# Mutating a nanobody against a GFA family protein

The nanobody covered a largely hydrophobic surface of its target, a GFA family protein, made up of strands, neighbouring loops and the C-terminal tail, with a few charged residues alongside.

Target: MPSNDELPQERRLRGGCMCEAVTYEVADNFLYAINCHCSKCRRTTGSAFKPIAGVAVEDFEVTAGTDNLFRHGDPDGIHDMHCRTCGSLVYSWIAERGTVKVHVPMGTLMDAPSIRPAMHIFVGSKAPWFEITDDLPQYVSFPP

Starting nanobody: EVQLVESGGGLVQAGGSLRLSCVASGIRSGLDFMAWYRQPPGNERDWVATIFLGMTEYADSVKGRFTVSRDNAKNTLYLQMNSLEPEDTATYYCWDFLNDIWGQGTLVTVSS

The two are predicted to dock like this:
């Protein structure tokens, strides 16, 4: 008979925008985490890079402030969801070929995720004033 | 554990076509972080193509002749190779660069 330690245990993580008008919950069951240095990621966050955690759409839920979200991008495809009040990038919607994933900017998490970034991508567009000091793999665009 | 198994290699005449398959097991994220490499006899591995979160890129030497695709329901990555030339002779590998796992390779020989 299976024991209790063979059953998956799923932590729920809280997150939200800076002003907390928009909040979400996400299962601690991320598919991947990466640091993206592309110019769009830098500009939409105002940061040296965007630390992205990817999760299946069914593991992510906006818990408050749905009407306070502002969409930037393709409503039927890839778009960013910002808080209309404070401007925080709360999550991104990644719809491709009939599948949807949510990209969580890891800085919006209020509870610590178990996953860590695995790589740096688009370092060809890395901010010249920022130095990567970890030992993670770095790619000019994405792995050749 | 993630495991990758390539197949579909063989002998083909110049100008011909082959489709390679890479069947993945143990992948939770789908086939969003995958690449094809090839190793010509007596040479180092060369990058062929990448699929990354729906984006694709190709080495200049194969652009327009090779196409990467995937079937997530079958956990299978494909490399469609058209207009094959003797210079395409190599062992072809798939690579999961999120988990840093390589397949064992499938040999393609293009005869003139």
């Amino acid at each position: 008979m299976p024991s209790n330690d063979e059953l998956p245990q799923e932590r729920r993580l809280r997150g939200g925008c800076m002003c907390e008008a928009v909040t979400y919950e996400v299962a601690d069951n991320f598919l991947y985490a990466i640091n993206c240095h592309c110019s769009k990621c830098r500009r939409t966050t105002g940061s040296a890079f965007k630390p992205i955690a990817g999760v299946a759409v069914e593991d992510f839920e906006v818990t408050a402030g749905t009407d306070n979200l502002f969409r930037h991008g393709d409503p039927d495809g890839i778009h960013d969801m910002h808080c209309r009040t404070c401007g925080s990038l709360v999550y991104s919607w990644i719809a491709e070929r009939g599948t949807v994933k949510v990209h969580v900017p890891m800085g919006t998490l209020m509870d610590a995720p178990s996953i860590r970034p695995a790589m740096h991508i688009f370092v060809g567009s890395k901010a010249p004033w920022f130095e990567i000091t970890d030992d993670l793999p770095q790619y000019v665009s994405f792995p050749p | 554990e993630v495991q990758l198994v390539e197949s579909g290699g063989g002998l083909v005449q110049a100008g011909g076509s082959l489709r390679l398959s890479c069947v993945a097991s143990g992948i939770r994220s789908g086939l969003d972080f995958m690449a094809w490499y090839r190793q010509p006899p007596g040479n180092e591995r060369d990058w062929v193509a990448t699929i990354f979160l729906g984006m694709t890129e190709y080495a200049d030497s194969v652009k327009g002749r090779f196409t990467v695709s995937r079937d997530n329901a079958k956990n299978t990555l494909y490399l469609q190779m058209n207009s094959l030339e003797p210079e395409d002779t190599a062992t072809y590998y798939c690579w999961d660069f999120l988990n840093d796992i390589w397949g064992q390779g499938t040999l393609v020989t293009v005869s003139s």

All structures and binding outcomes here were computed, not measured. Residues were numbered sequentially along each chain, not by an antibody scheme, and every mutation was in the binder.

## Round 1: glutamine in place of Glu57

Glu57, in CDR2, rested against the target's Phe142. Relative to the starting design, the glutamine variant probably bound about the same. It kept that contact, which apparently did not need the charge. Glu57 stayed.

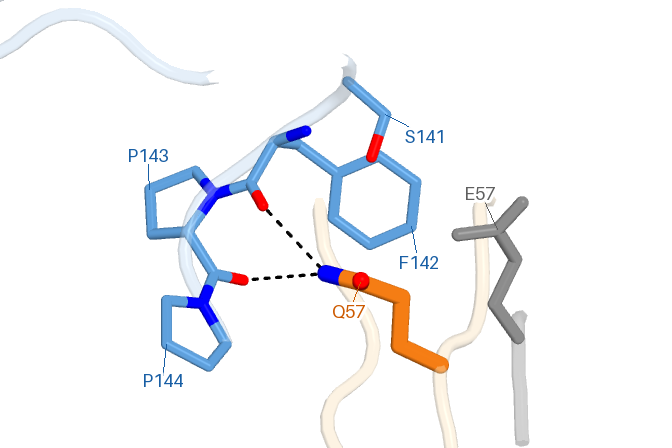
Glutamine (orange) in place of Glu57 (gray), with target residues Ser141 to Pro144 in blue. Each close-up shows one of several predicted models, with close polar atoms joined by dashes; a bond that most other predictions lack is treated as absent in the text.

## Round 2: phenylalanine in place of Leu53

Leu53, in CDR2, touched the target's Tyr32. Predicted binding was essentially unaffected by phenylalanine. The ring met target Tyr32 and His103, and the binder's Gly54 backbone hydrogen-bonded to target Glu96, without evident benefit. Leu53 stayed.

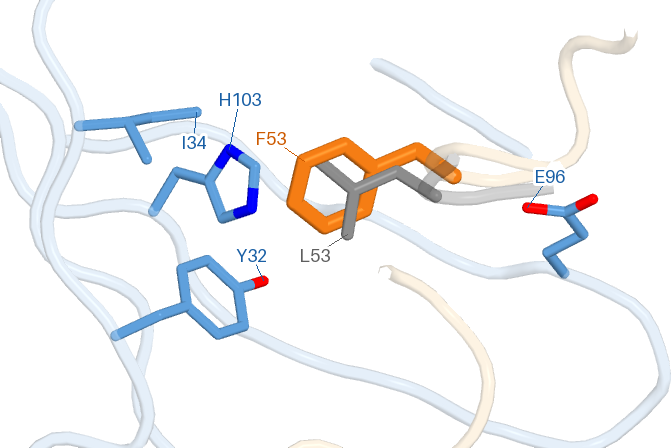
Phenylalanine in place of Leu53, near target Tyr32, Glu96 and His103.

## Round 3: isoleucine in place of Phe33

Phe33, in CDR1, also lay against target Tyr32. In silico, isoleucine lowered affinity and was dropped. The variant could not be placed reliably, so a need for the phenyl ring's shape was only an inference.

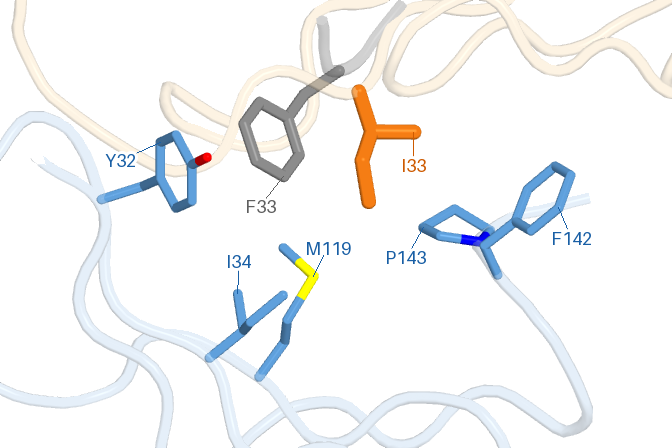
Isoleucine in place of Phe33, laid onto the earlier pose near target Tyr32 and Ile34.

## Round 4: valine in place of Phe52

Phe52, in CDR2, contacted target Ile34, Ile121 and Phe142. Valine was predicted to make the binder more potent, and this became the best design so far.

Valine met target Ile121, Phe122 and Phe142. The binder's Phe33, Leu53 and Phe97 gained target Ile34, His103 and Tyr139 respectively, while its Met55 left Phe142. Removing the bulky ring may have let the surrounding loops settle closer.

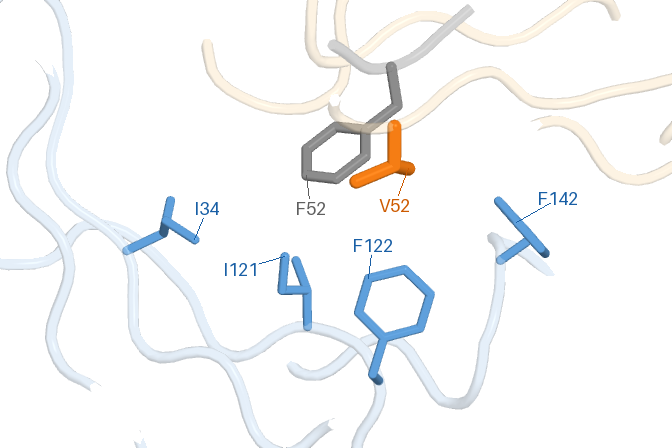
Valine in place of Phe52, among target Ile34, Ile121, Phe122 and Phe142.

## Round 5: tryptophan in place of Phe97

In the Val52 design, Phe97 of CDR3 touched target Met119 and Tyr139. The tryptophan variant was modelled as a much weaker binder and was discarded. The indole met target Ile121, Tyr139 and Pro143, but neither it nor binder Leu98 held Met119, and binder Arg28 lost its bond to target Phe30. The larger ring probably displaced its neighbours.

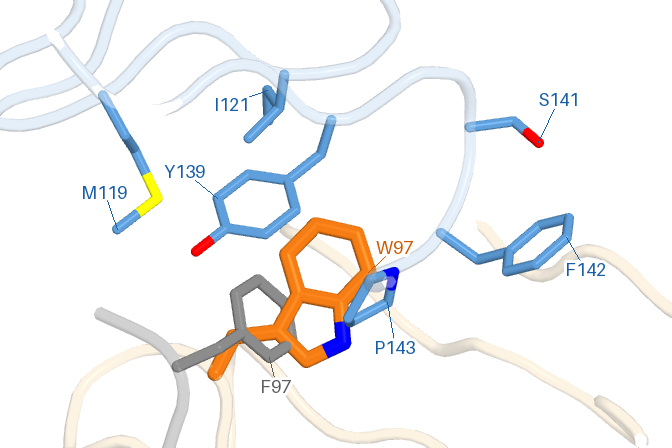
Tryptophan in place of Phe97, near target Met119, Ile121, Tyr139 and Pro143.

## Round 6: glutamine in place of Glu57

Glu57 still leaned on target Phe142 in the Val52 design. With glutamine, the computed association seemed to hold. New hydrogen bonds to target Ser141 and the Phe142 backbone perhaps only replaced bonds to water. Glu57 was retained.

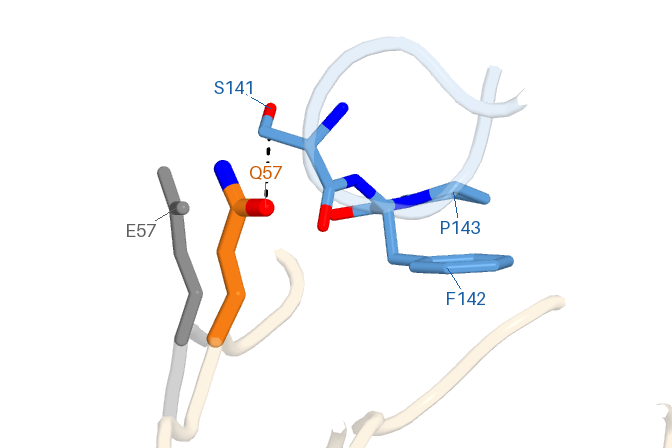
Glutamine in place of Glu57, beside target Ser141 and Phe142.

## Round 7: isoleucine in place of Phe33

Phe33 now touched target Tyr32 and Ile34. Relative to the best design so far, the isoleucine variant was predicted to bind far worse. Again no reliable pose emerged; a branched chain possibly could not stand in for the flat ring. Phe33 stayed.

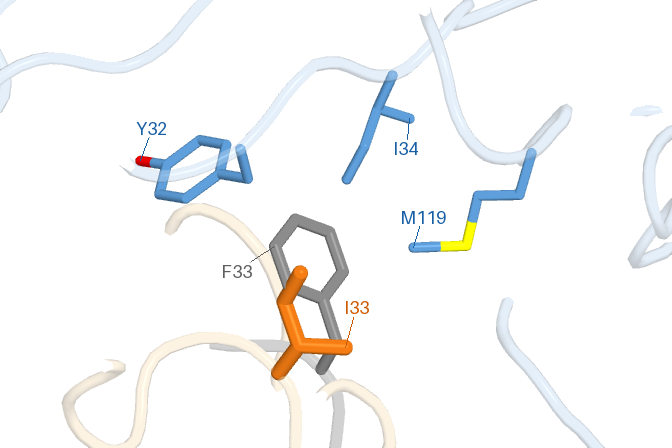
Isoleucine in place of Phe33, near target Tyr32, Ile34 and Met119.

## Round 8: isoleucine in place of Thr50

Thr50, in CDR2, sat against target Phe142. Modelled binding was little changed by isoleucine. It made no lasting target contact, and binder Val52 lost Phe142, so the contacts did not explain the tolerance. Thr50 stayed.

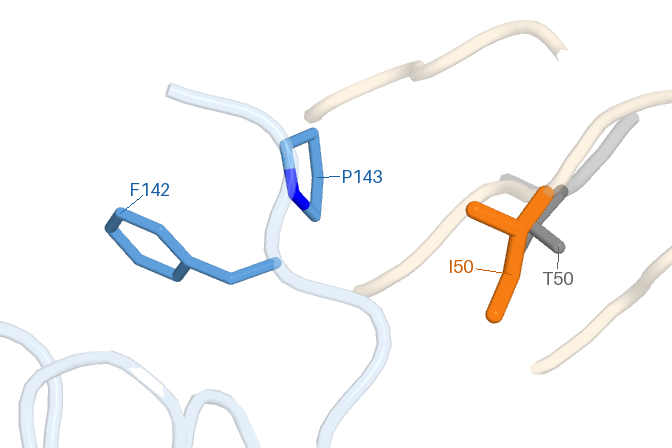
Isoleucine in place of Thr50, near target Phe142 and Pro143.

## Round 9: tryptophan in place of Phe33

This mutation enlarged the ring lying on target Tyr32 and Ile34. In silico, affinity fell sharply, and tryptophan was dropped. No dependable pose showed why, but aromatic character alone seemed insufficient.

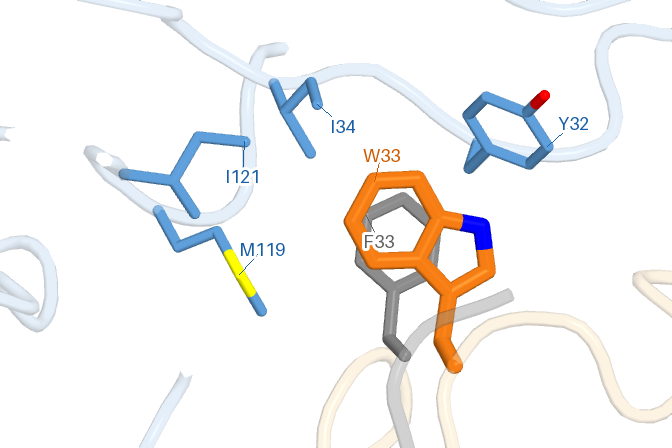
Tryptophan in place of Phe33, near target Tyr32, Ile34, Met119 and Ile121.

## Round 10: valine in place of Arg28

Arg28, in CDR1, hydrogen-bonded to the target's Asn29 side chain and the backbone of Asn29 and Phe30. Valine was predicted to make the binder less potent. It only grazed target Leu31, so the lost hydrogen bonds were the likely cost. Arg28 stayed.

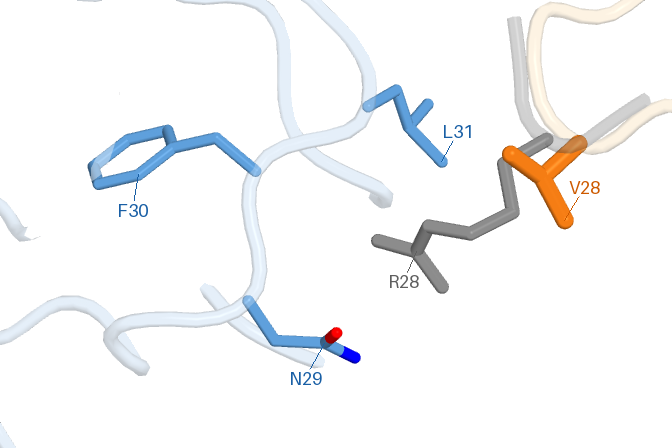
Valine in place of Arg28, near target Asn29, Phe30 and Leu31.

## Round 11: methionine in place of Phe33

A flexible chain replaced the ring against target Tyr32 and Ile34. This variant was computed to be a weaker binder and was set aside. Methionine kept both contacts, though binder Val52 lost target Phe142. It probably filled the space less snugly than phenylalanine.

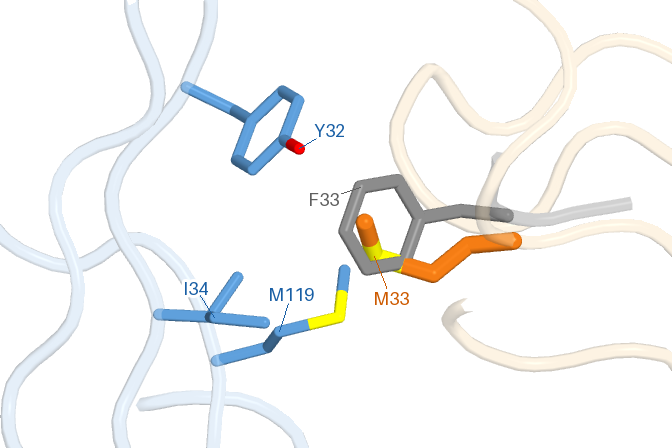
Methionine in place of Phe33, beside target Tyr32 and Ile34.

## Round 12: serine in place of Phe97

Phe97 lay against target Met119 and Tyr139. With serine, the modelled association deteriorated greatly. Serine touched only target Pro143, and binder Val52 lost target Phe122. New contacts from binder Tyr37 and Met55 to the target's tail apparently could not repay the lost hydrophobic packing. Phe97 stayed.

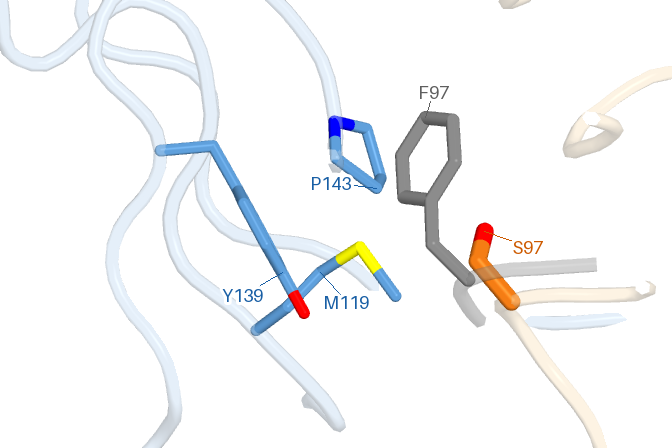
Serine in place of Phe97, near target Met119, Tyr139 and Pro143.

## Round 13: tyrosine in place of Arg28

Arg28 donated hydrogen bonds to target Asn29 and Phe30. Relative to the best design so far, the tyrosine variant was expected to bind worse. The ring found no stable partner, suggesting that arginine's flexible reach and hydrogen bonds mattered. Arg28 was retained.

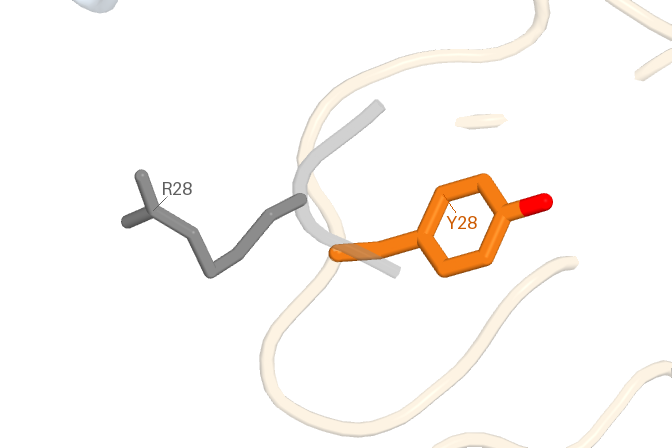
Tyrosine in place of Arg28, with the old binder laid onto the new pose and no target residue near enough to draw.

## Round 14: tryptophan in place of Leu53

Leu53 touched target Tyr32 and His103. Predicted binding was about the same with tryptophan. It kept both, hydrogen-bonded to Tyr32 and reached the target's Ile34, Ile52 and Ile121. The binder's Val52 lost target Phe142, perhaps offsetting those gains. Leu53 stayed.

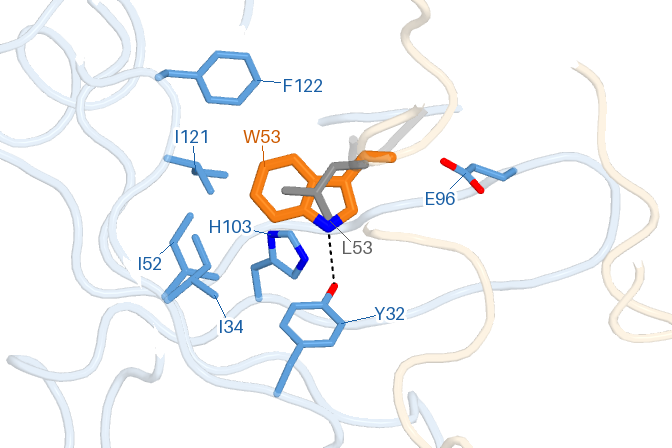
Tryptophan in place of Leu53, among target Tyr32, Ile34, Ile52, His103 and Ile121.

## Round 15: isoleucine in place of Leu98

Leu98, in CDR3, rested on target Met119. In silico, its isomer lowered affinity steeply and was discarded. Isoleucine kept Met119 and added target Tyr32, but binder Phe97 lost target Tyr139. Branching nearer the backbone may have shifted CDR3, although with contacts also gained elsewhere, the size of the drop was unexplained.

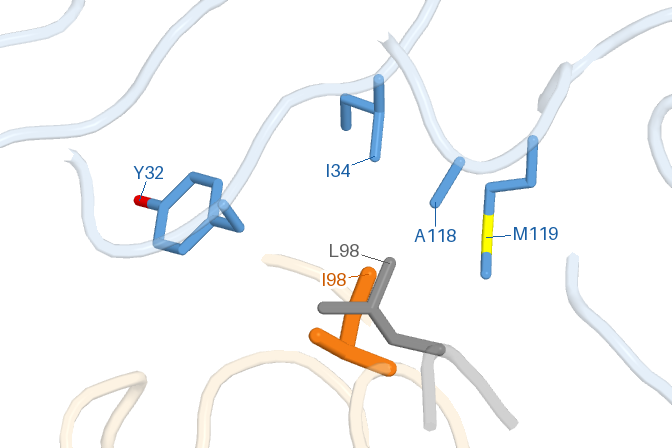
Isoleucine in place of Leu98, near target Tyr32 and Met119.

## Round 16: glutamate in place of Asp32

Asp32, in CDR1, formed a salt bridge with target Lys101 but sat near the like-charged target Glu96. Glutamate was predicted to make the binder more potent, and it joined Val52 in the best design so far.

It kept the bridge, touched target Tyr32 and, in this model, no longer lay close to Glu96. The extra methylene may have positioned the charge more comfortably.

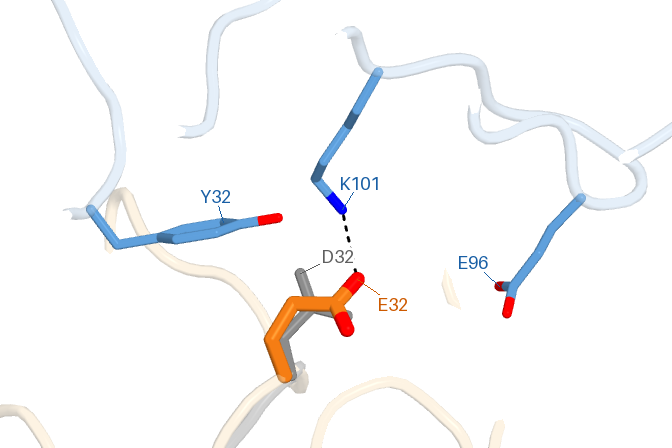
Glutamate in place of Asp32, near target Tyr32, Glu96 and Lys101.

## Round 17: lysine in place of Phe33

In the Glu32 and Val52 design, Phe33 contacted target Tyr32, Ile34 and Met119. The lysine variant was modelled as a far weaker binder and was dropped. The pose changed and lysine held no consistent contact, probably because this hydrophobic patch could not accommodate a charge.

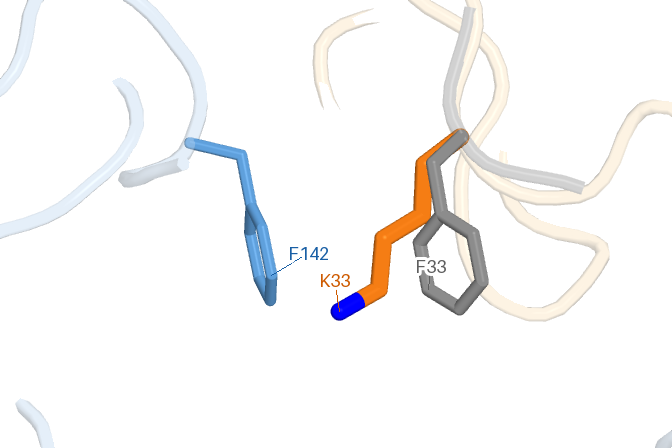
Lysine in place of Phe33, with target Phe142 and the old binder laid onto the new pose.

## Round 18: leucine in place of Val52

Val52 touched only target Phe122 in the best design so far. With leucine, the computed association improved, and the mutation was kept.

Leucine spanned target Ile121, Phe122 and Phe142. The binder's Ala35 and Trp47 gained target Pro144 and Pro143 respectively, and its Thr50 hydrogen-bonded to the Phe142 backbone. Binder Ser29 and Glu32 left target Tyr32, and Arg28 lost its bond to the target's Asn29 backbone. Leucine plausibly offered more reach than valine without phenylalanine's rigid bulk.

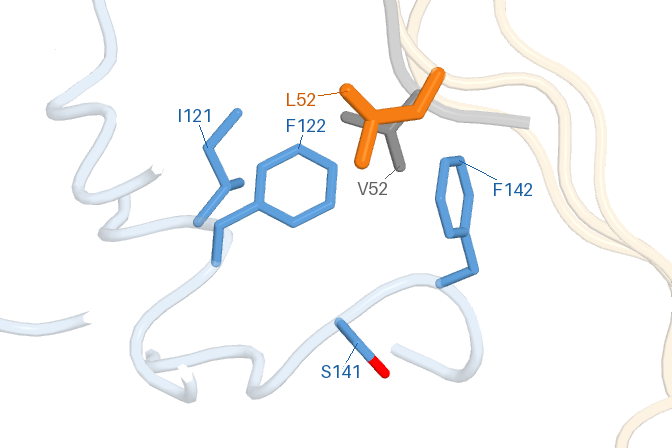
Leucine in place of Val52, among target Ile121, Phe122 and Phe142.

## The resulting design and the target's preferences

The overall best design carried glutamate in place of Asp32 and leucine in place of Phe52. It was predicted to bind far better than the start, with a confidently modelled interface.

Final nanobody: EVQLVESGGGLVQAGGSLRLSCVASGIRSGLEFMAWYRQPPGNERDWVATILLGMTEYADSVKGRFTVSRDNAKNTLYLQMNSLEPEDTATYYCWDFLNDIWGQGTLVTVSS

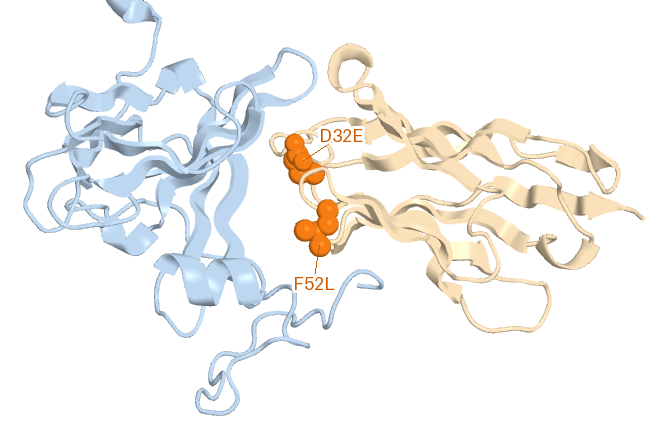
The final complex, with the target pale blue, the binder pale orange and the changed side chains, Glu32 and Leu52, as orange spheres.

The predictions favored a closely fitted hydrophobic centre. Binder position 52 did best with leucine against target Ile121, Phe122 and Phe142. Phenylalanine was preferred at position 33, against target Tyr32, Ile34 and Met119, and at 97, against target Met119 and Tyr139, with leucine beside it at 98.

Among polar contacts, they favored arginine at binder position 28 for hydrogen bonds to target Asn29 and Phe30, and glutamate at 32 for the bridge to target Lys101, although target Glu96 was again nearby in the final model. Binder positions 50, 53 and 57 tolerated the mutations tried, but added contacts there brought no predicted gain.

The predictions argued against giving up the Arg28 hydrogen bonds, enlarging or removing the rings at 33 and 97, placing lysine at 33, or moving the side-chain branch at 98.